The target was the SUF system NifU family Fe-S cluster assembly protein from the DPANN group.

Target sequence: MNENLNPSFTGEGIYKENILDHYKNPHNRGKIANADIEFTENNPLCGDVITVDMKLDDNKIVDVKFNGQGCAISQAAMSMLTDEIKGKTLEQIKKINREDIVKLLGIEVGPVRTKCVVLGLVAVKEGIKEFEK

Starting minibinder: SRRRLRRGQRVARRMKREWDRLVARFRRGEVDERLWRRAQRLLGRIRDYYAYLAERIESPEERQLLLELILLNYMVSDLMELAQEEIEERAANQ

Predicted starting complex, target first:
């Protein structure tokens, strides 16, 4: 039985404020008409859903939007992620991992296991995977 | 406002008590679909309430309350994942 049920927010209060700011005022929320990539990922445990739209030019993300519903953590994580991937190549994006999302959020706890943290990253990576096939 | 903050603090205390009860059941090994559904209901209540607050908050104290609710919601989500894994593992080992 796992006895560590309380991940702690041991980071600075500034990290927590970043979560709130991105939740209340998400960056890049919306939809892209004629997106090159559109992918929807869900978390069946809590019903969270994120759809990501991406527009490409020469294998680089020139525009990204997201929409959906979810907890504050999944929404803030996706908002932060969209800022990170604008201008990056698909190859650079494939290198982004769960620990990078944890760093963006400022959650400095032990194992971060909830799917809400990585829901947006999975949507982005699966969308790229489908596009490349 | 001060009234909204006090009401929010009372609401948060009730949610934290239910959280404590769920954690206690989980630690005793009383992990079943009932525990999972109680956690799911608590998750929905917390999410609805902090969404309500997010549209209305103005003061640093209200922002702090909102952050506390977001954290609690995250912890409930984590408990749900752990409970689901335990339920599935027990079913697979039957």
């Amino acid at each position: 039985m796992n006895e560590n049920l309380n991940p702690s927010f041991t980071g600075e209060g500034i990290y927590k404020e970043n979560i709130l700011d991105h939740y209340k005022n998400p960056h890049n929320r919306g939809k892209i008409a004629n997106a090159d990539i559109e992918f929807t990922e869900n978390n069946p445990l809590c019903g969270d859903v994120i759809t990501v739209d991406m527009k490409l030019d020469d294998n680089k993300i020139v525009d990204v939007k997201f929409n959906g519903q979810g907890c504050a953590i999944s929404q803030a994580a996706m908002s932060m992620l969209t800022d990170e991937i604008k201008g990056k190549t698909l190859e650079q994006i494939k290198k982004i991992n769960r620990e990078d999302i944890v760093k963006l959020l400022g959650i400095e706890v032990g194992p971060v296991r909830t799917k809400c943290v990585v829901l947006g990253l999975v949507a982005v990576k699966e969308g790229i995977k489908e596009f490349e096939k | 406002s001060r009234r909204r903050l006090r009401r929010g603090q009372r609401v948060a205390r009730r949610m934290k008590r239910e959280w404590d009860r769920l954690v206690a059941r989980f630690r005793r090994g009383e992990v079943d679909e009932r525990l999972w559904r109680r956690a799911q209901r608590l998750l929905g209540r917390i999410r609805d309430y902090y969404a309500y607050l997010a549209e209305r908050i103005e003061s640093p104290e209200e922002r702090q309350l909102l952050l506390e609710l977001i954290l609690l919601n995250y912890m409930v989500s984590d408990l749900m994942e752990l409970a689901q894994e335990e339920i599935e593992e027990r079913a697979a080992n039957q």

Every structure and effect here came from comparing computer predictions of the interface, and none was measured.

Trial 1 made the substitution D78E in the binder's third helix, where D78 rested against target T114. D78E improved predicted affinity, and the variant became the parent, the design on which further substitutions were made. E78 still touched T114, so the contacts did not explain the gain.

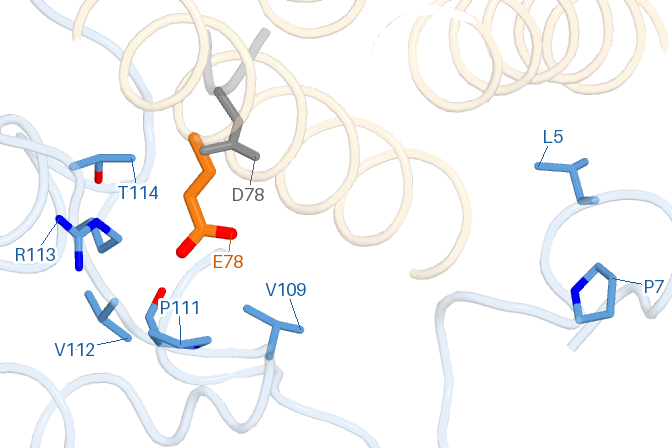
D78E near target P111 and T114, with the old side chain gray, the new one orange and target residues blue. In every panel, a dashed line is a polar contact in that particular model; the description keeps to bonds found in a majority of the models.

Trial 2 combined R47M and S77Y. Binder R47, in helix 2, formed a salt bridge with target D48 and touched G70 and C71, while binder S77 grazed target T114 and C116. With both substitutions in, predicted affinity was much lower. No reliable pose emerged; methionine cannot form the salt bridge, but the bulky tyrosine may also have contributed.

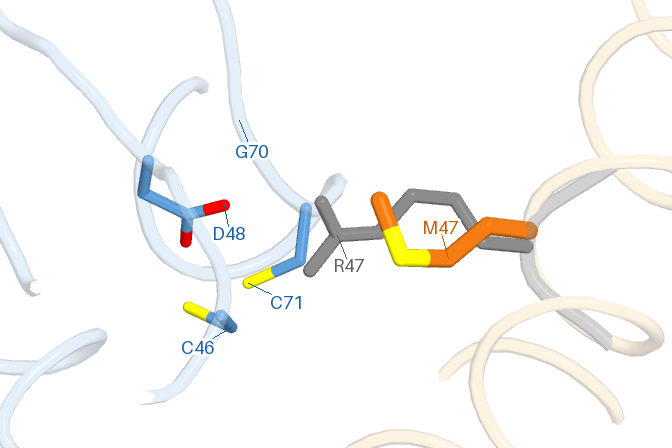
R47M overlaid on the parent's pose, beside target D48, G70 and C71.

Trial 3 paired K16Y with L67R. The binder's K16 had no stable contact, while its L67, in helix 3, lay against the target's K16. The variant was predicted to bind far less strongly. It could not be placed with confidence, possibly because a charge had entered a nonpolar contact at position 67.

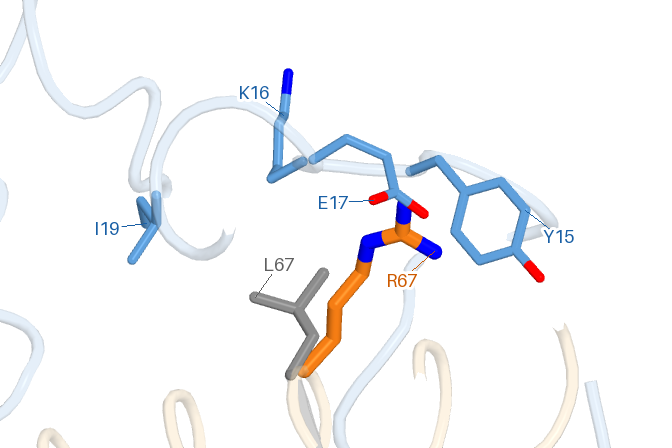
L67R overlaid on the parent's pose, near target Y15, K16 and E17.

Trial 4 introduced G44H, at a helix 2 position with no lasting contact, and L66V, where leucine touched target L20. The pair improved modelled affinity and was carried forward. H44 hydrogen-bonded to the backbone of target C46, while V66 only brushed L20. The added bond was a plausible cause, though neither substitution was tested alone.

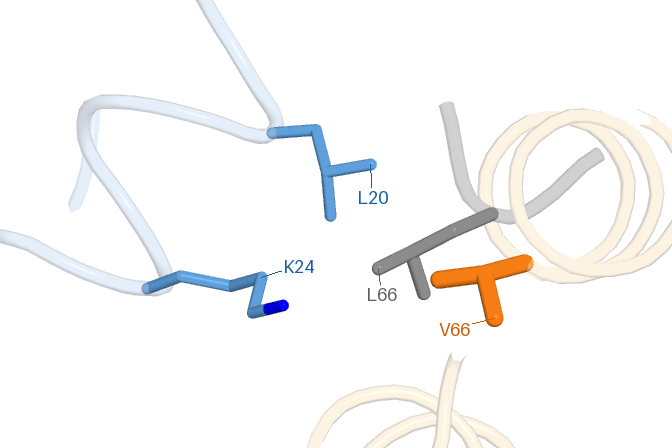
L66V beside target L20 and K24.

Trial 5 tested Q40F and V66F. Binder Q40 hydrogen-bonded to the backbone of target L45, and V66 just reached target L20. Once both phenylalanines were in, expected affinity was about unchanged, and the parent stayed. F40 met target C46, and F66 met target L20 and Y23. The extra packing may have offset the loss of the hydrogen bond and of contacts elsewhere.

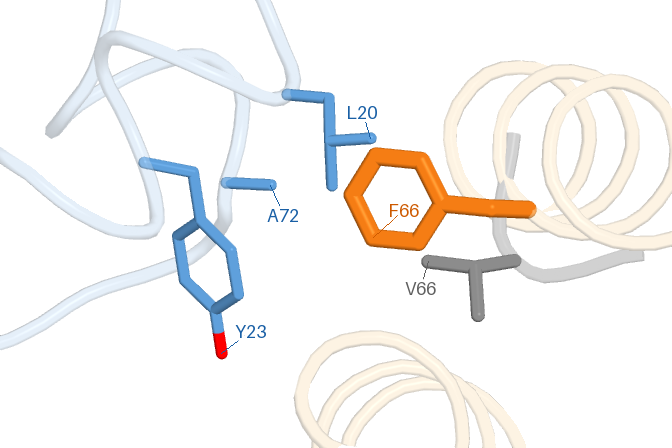
V66F with target L20, Y23 and A72.

Trial 6 made R27M, Y50T and A54G. Binder R27 had no stable partner, Y50 lay against target Y23 and A72 and hydrogen-bonded to the A72 backbone, and the A54 backbone bonded to target K24. This variant was expected to bind much more weakly. It gave no dependable pose. Losing the tyrosine ring was a likely cause, and glycine may also have loosened helix 2.

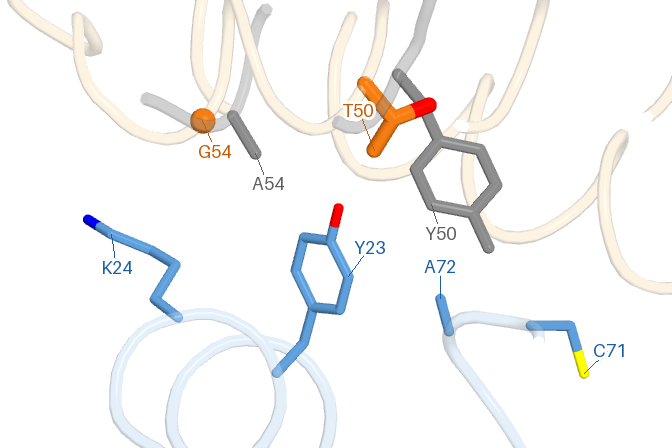
Y50T and A54G near target Y23, K24 and A72.

Trial 7 made L67E alone, replacing a leucine that touched target K16 and L20. The substitution weakened predicted affinity. E67 kept the L20 contact but lost K16, despite their opposite charges, which suggested that this position needed nonpolar surface more than a charge partner.

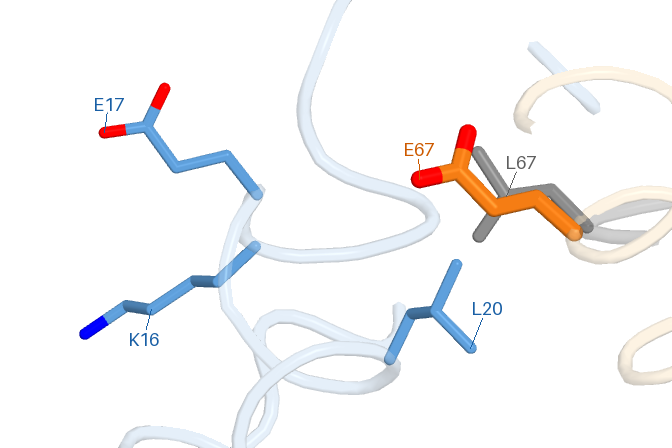
L67E beside target K16, E17 and L20.

Trial 8 combined R47L and L67K, replacing the arginine paired with target D48 and the leucine against target K16 and L20. With these in the sequence, computed affinity was far lower. The pose was too uncertain to read, but leucine could not keep the salt bridge, and position 67 again carried a charge.

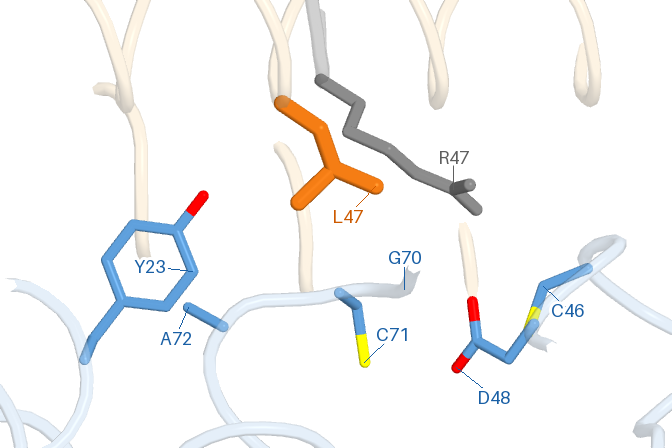
R47L near target D48 and C71.

Trial 9 tried A54W and M75Y. The binder's A54 backbone bonded to target K24, and M75 touched target P7. The variant was predicted to bind far less strongly. W54 lay against target Y23 and K24 and Y75 stayed on P7, while binder L79 lost target L5. The large rings may have fitted poorly, although the contacts did not clearly explain so large a drop.

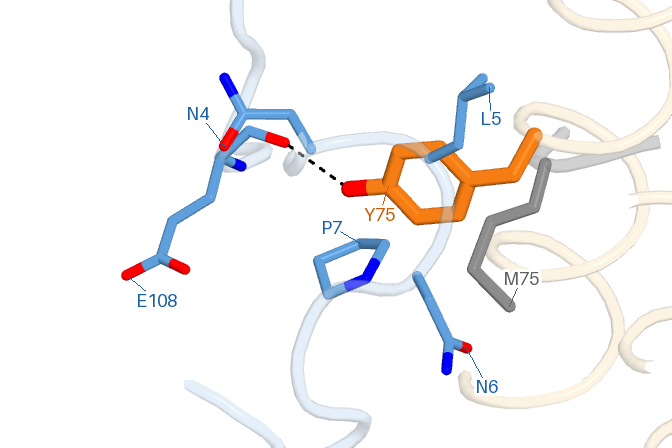
M75Y near target L5, N6 and P7.

Trial 10 made W19Q and R63K. Binder W19 had no consistent contact, while R63 formed a salt bridge with target E17 and touched L20. The pair left predicted affinity about as it was and was not kept. K63 retained L20 without the salt bridge, suggesting that the bridge mattered little in this parent.

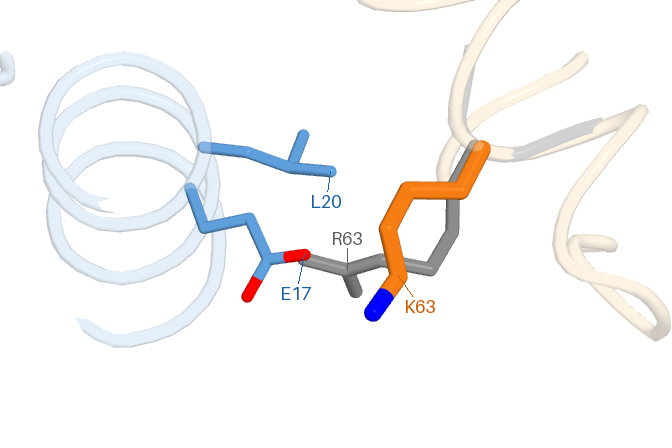
R63K with target E17 and L20.

Trial 11 introduced Y50S, A51S and L79F. Binder Y50 held target Y23 and A72, A51 grazed Y23, and L79 touched target L5. Once all three were in, modelled affinity was much lower. S50 made no lasting contact, S51 hydrogen-bonded to Y23, and F79 moved to target M1. As in trial 6, removal of the Y50 ring was a likely cause but was not isolated.

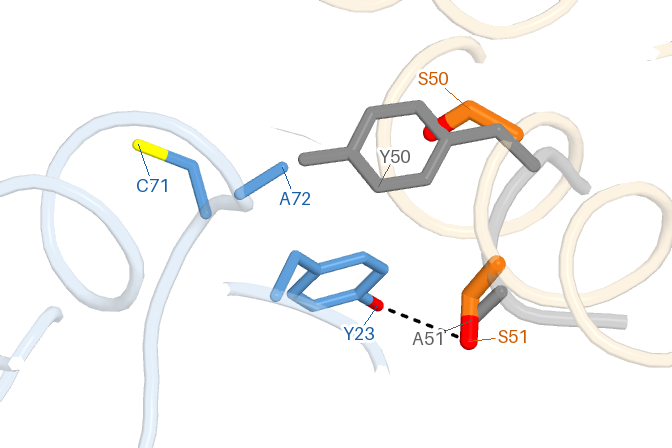
Y50S and A51S beside target Y23, C71 and A72.

Trial 12 combined L43I, A54L and Y74Q. Binder L43 brushed target C46, the A54 backbone bonded to target K24, and Y74 lay against target I73, V112 and T114. The variant was predicted to bind more strongly and became the parent. The pose shifted: L54 packed against target L20, Y23 and K24, and Q74 touched target Y15, I73 and P111 and hydrogen-bonded to T114. I43 had no stable contact, while binder I70 gained target Y15, and L71 and M75 gained target P111. Leucine may have filled spare room while the slimmer glutamine let helix 3 settle differently, but their shares could not be separated.

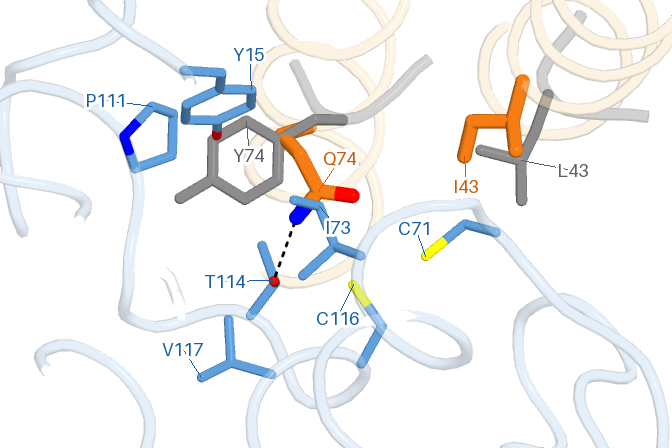
Y74Q and L43I with target Y15, C71, I73, P111 and T114.

Trial 13 made I43Y, at a position then out of contact, and Q74Y, replacing the glutamine among target Y15, I73, P111 and T114. Together they greatly weakened predicted affinity. Y43 reached target C46 and C71 and hydrogen-bonded to D48. Y74 lost Y15, P111 and the T114 bond, and binder I70 and L71 also left target Y15. Either ring may have pushed helix 3 off that patch.

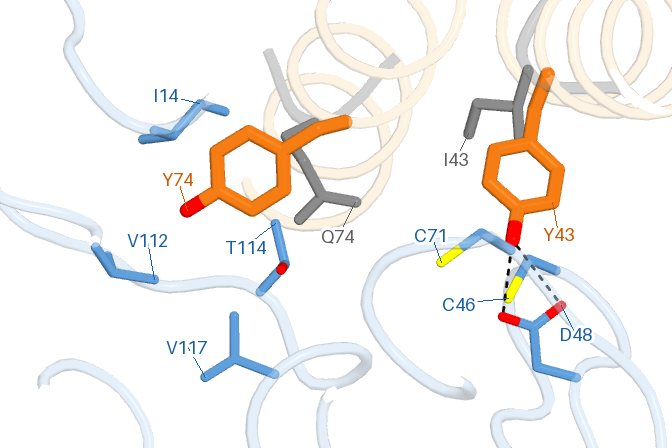
Q74Y and I43Y near target C46, D48, V112 and T114.

Trial 14 tested R27A and E68N, at binder positions that had no persistent target contact. With both in place, expected affinity was far lower. No trustworthy pose was obtained, and the parent's contacts offered no explanation.

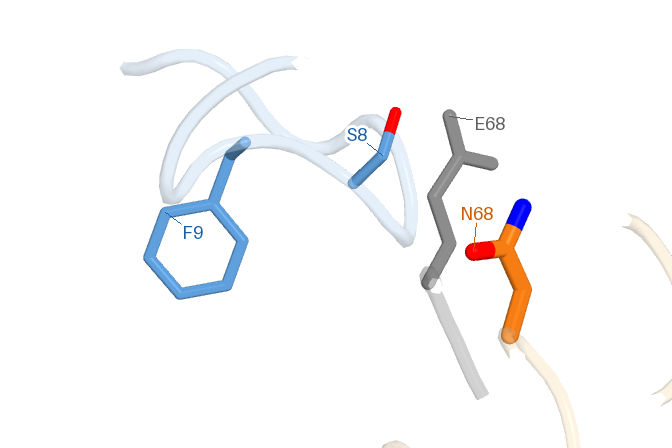
E68N near target S8 and F9.

Trial 15 paired F26Y with I70V. Binder F26, in helix 1, touched target L5, and I70 sat against target Y15, A72 and I73. The variant was predicted to bind about as strongly and was not adopted. Y26 switched to target F9 and V70 kept the same partners, so these conservative substitutions seemed tolerated.

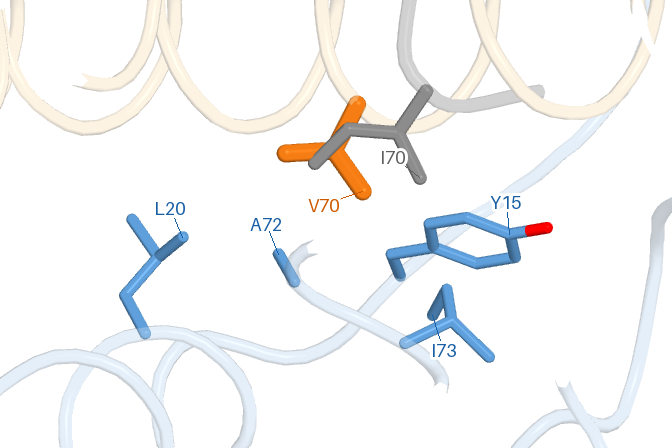
I70V among target Y15, A72 and I73.

Trial 16 made W36L in helix 2, where the tryptophan leaned on target L45. W36L improved computed affinity and joined the parent. L36 made no stable contact, and binder L71 lost target P111. These losses did not explain the gain, though the large ring may have been awkward to accommodate.

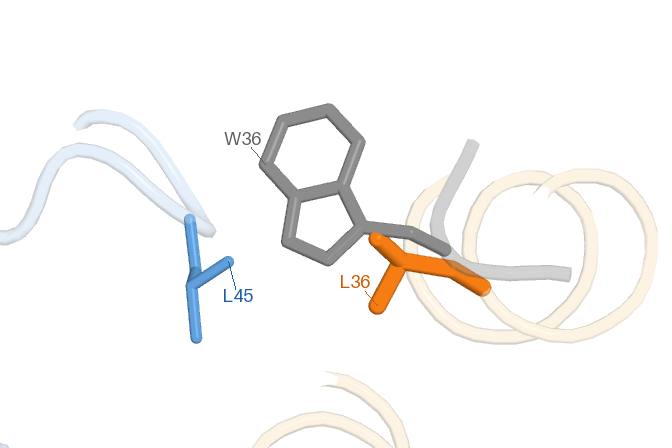
W36L beside target L45.

Trial 17 introduced L54Y, I70L and E81Y. Binder L54 touched target L20, Y23 and K24; I70 touched target Y15, A72 and I73; and E81 met target T114 and bonded to the K115 backbone. Once these were in, predicted affinity was much lower. The binder moved, leaving Y54 just reaching target R29, L70 on target Y23, and Y81 against target L45, C71, V112 and R113. Binder Y50 lost its hold on target A72, suggesting that the added bulk had displaced helix 2.

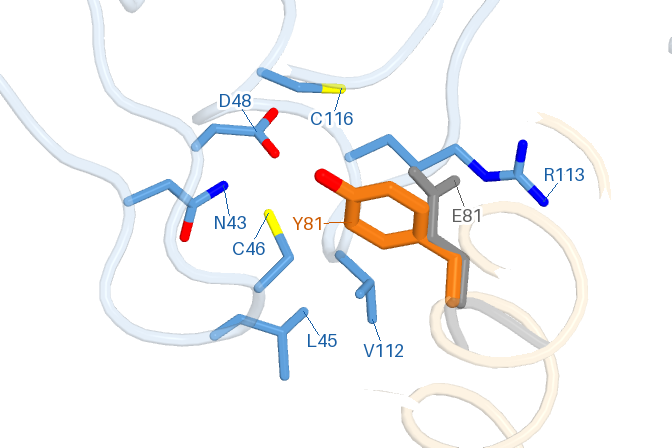
E81Y near target L45, V112 and R113, with the parent overlaid on the variant's pose.

Trial 18 made R47N, L71A and E81I. Binder R47 paired with target D48, L71 covered target F9, G13 and Y15, and E81 bonded to the target's K115 backbone. The variant was expected to bind far less strongly. N47 lost the salt bridge, A71 kept only Y15, and I81 touched target R113 and T114 without the hydrogen bond. Any of these losses could have contributed.

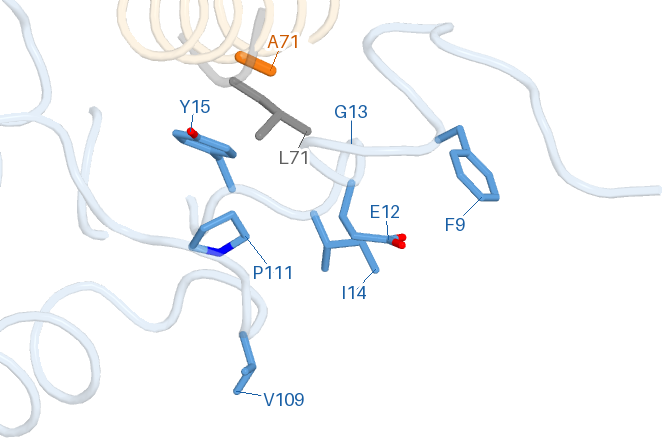
L71A with target F9, G13 and Y15.

Trial 19 made R27V in helix 1, where R27 hydrogen-bonded to target N6 in this parent. R27V sharply weakened predicted affinity. V27 had no lasting contact, and binder R63 lost its salt bridges to target E17 and D21. The arginine may have steadied the overall pose. Both earlier variants that replaced it also fared badly, although it had no stable contact then, so the N6 bond was perhaps only part of the reason.

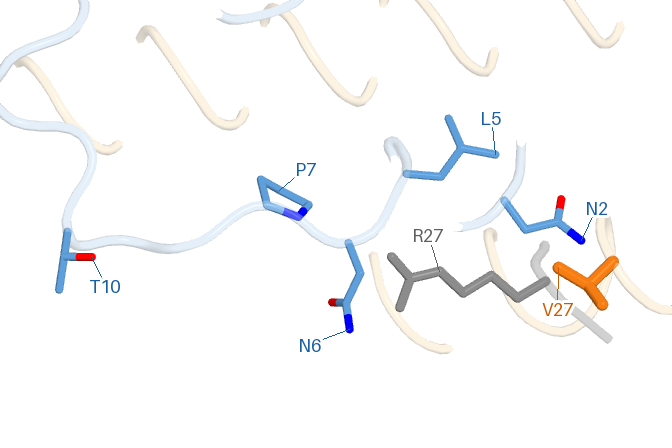
R27V near target L5, N6 and P7.

The best design was the trial 16 variant, carrying W36L, L43I, G44H, A54L, L66V, Y74Q and D78E. It had a confidently modelled interface and was predicted to bind far more strongly than the start.

Final sequence: SRRRLRRGQRVARRMKREWDRLVARFRRGEVDERLLRRAQRLIHRIRDYYAYLLERIESPEERQLVLELILLNQMVSELMELAQEEIEERAANQ

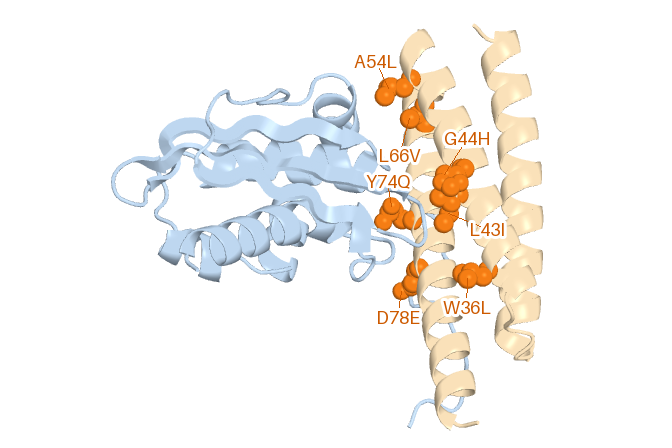
The final complex, with the target pale blue, the binder pale orange and side chains that differ from the start as orange spheres.

On binder helix 2, the predictions favored arginine at 47 to pair with target D48, tyrosine at 50 against target Y23 and A72, leucine at 54 against target L20, Y23 and K24, and histidine at 44 to bond to the target's C46 backbone. On helix 3 they favored aliphatic side chains at 67, 70 and 71 around target Y15, with methionine at 75 against target F9 and P111. Polar partners completed that face: glutamine at 74 for target T114, and glutamates at 78 and 81 for target S8 and the K115 backbone. Helix 1 did best with arginine at 27.

Single substitutions argued against valine at 27, tryptophan at 36, glutamate at 67 and the shorter aspartate at 78. Less directly, combined substitutions argued against positive charge at 67, losing the charge at 47, small residues at 50 or 71, and large aromatic rings at 54 or 74.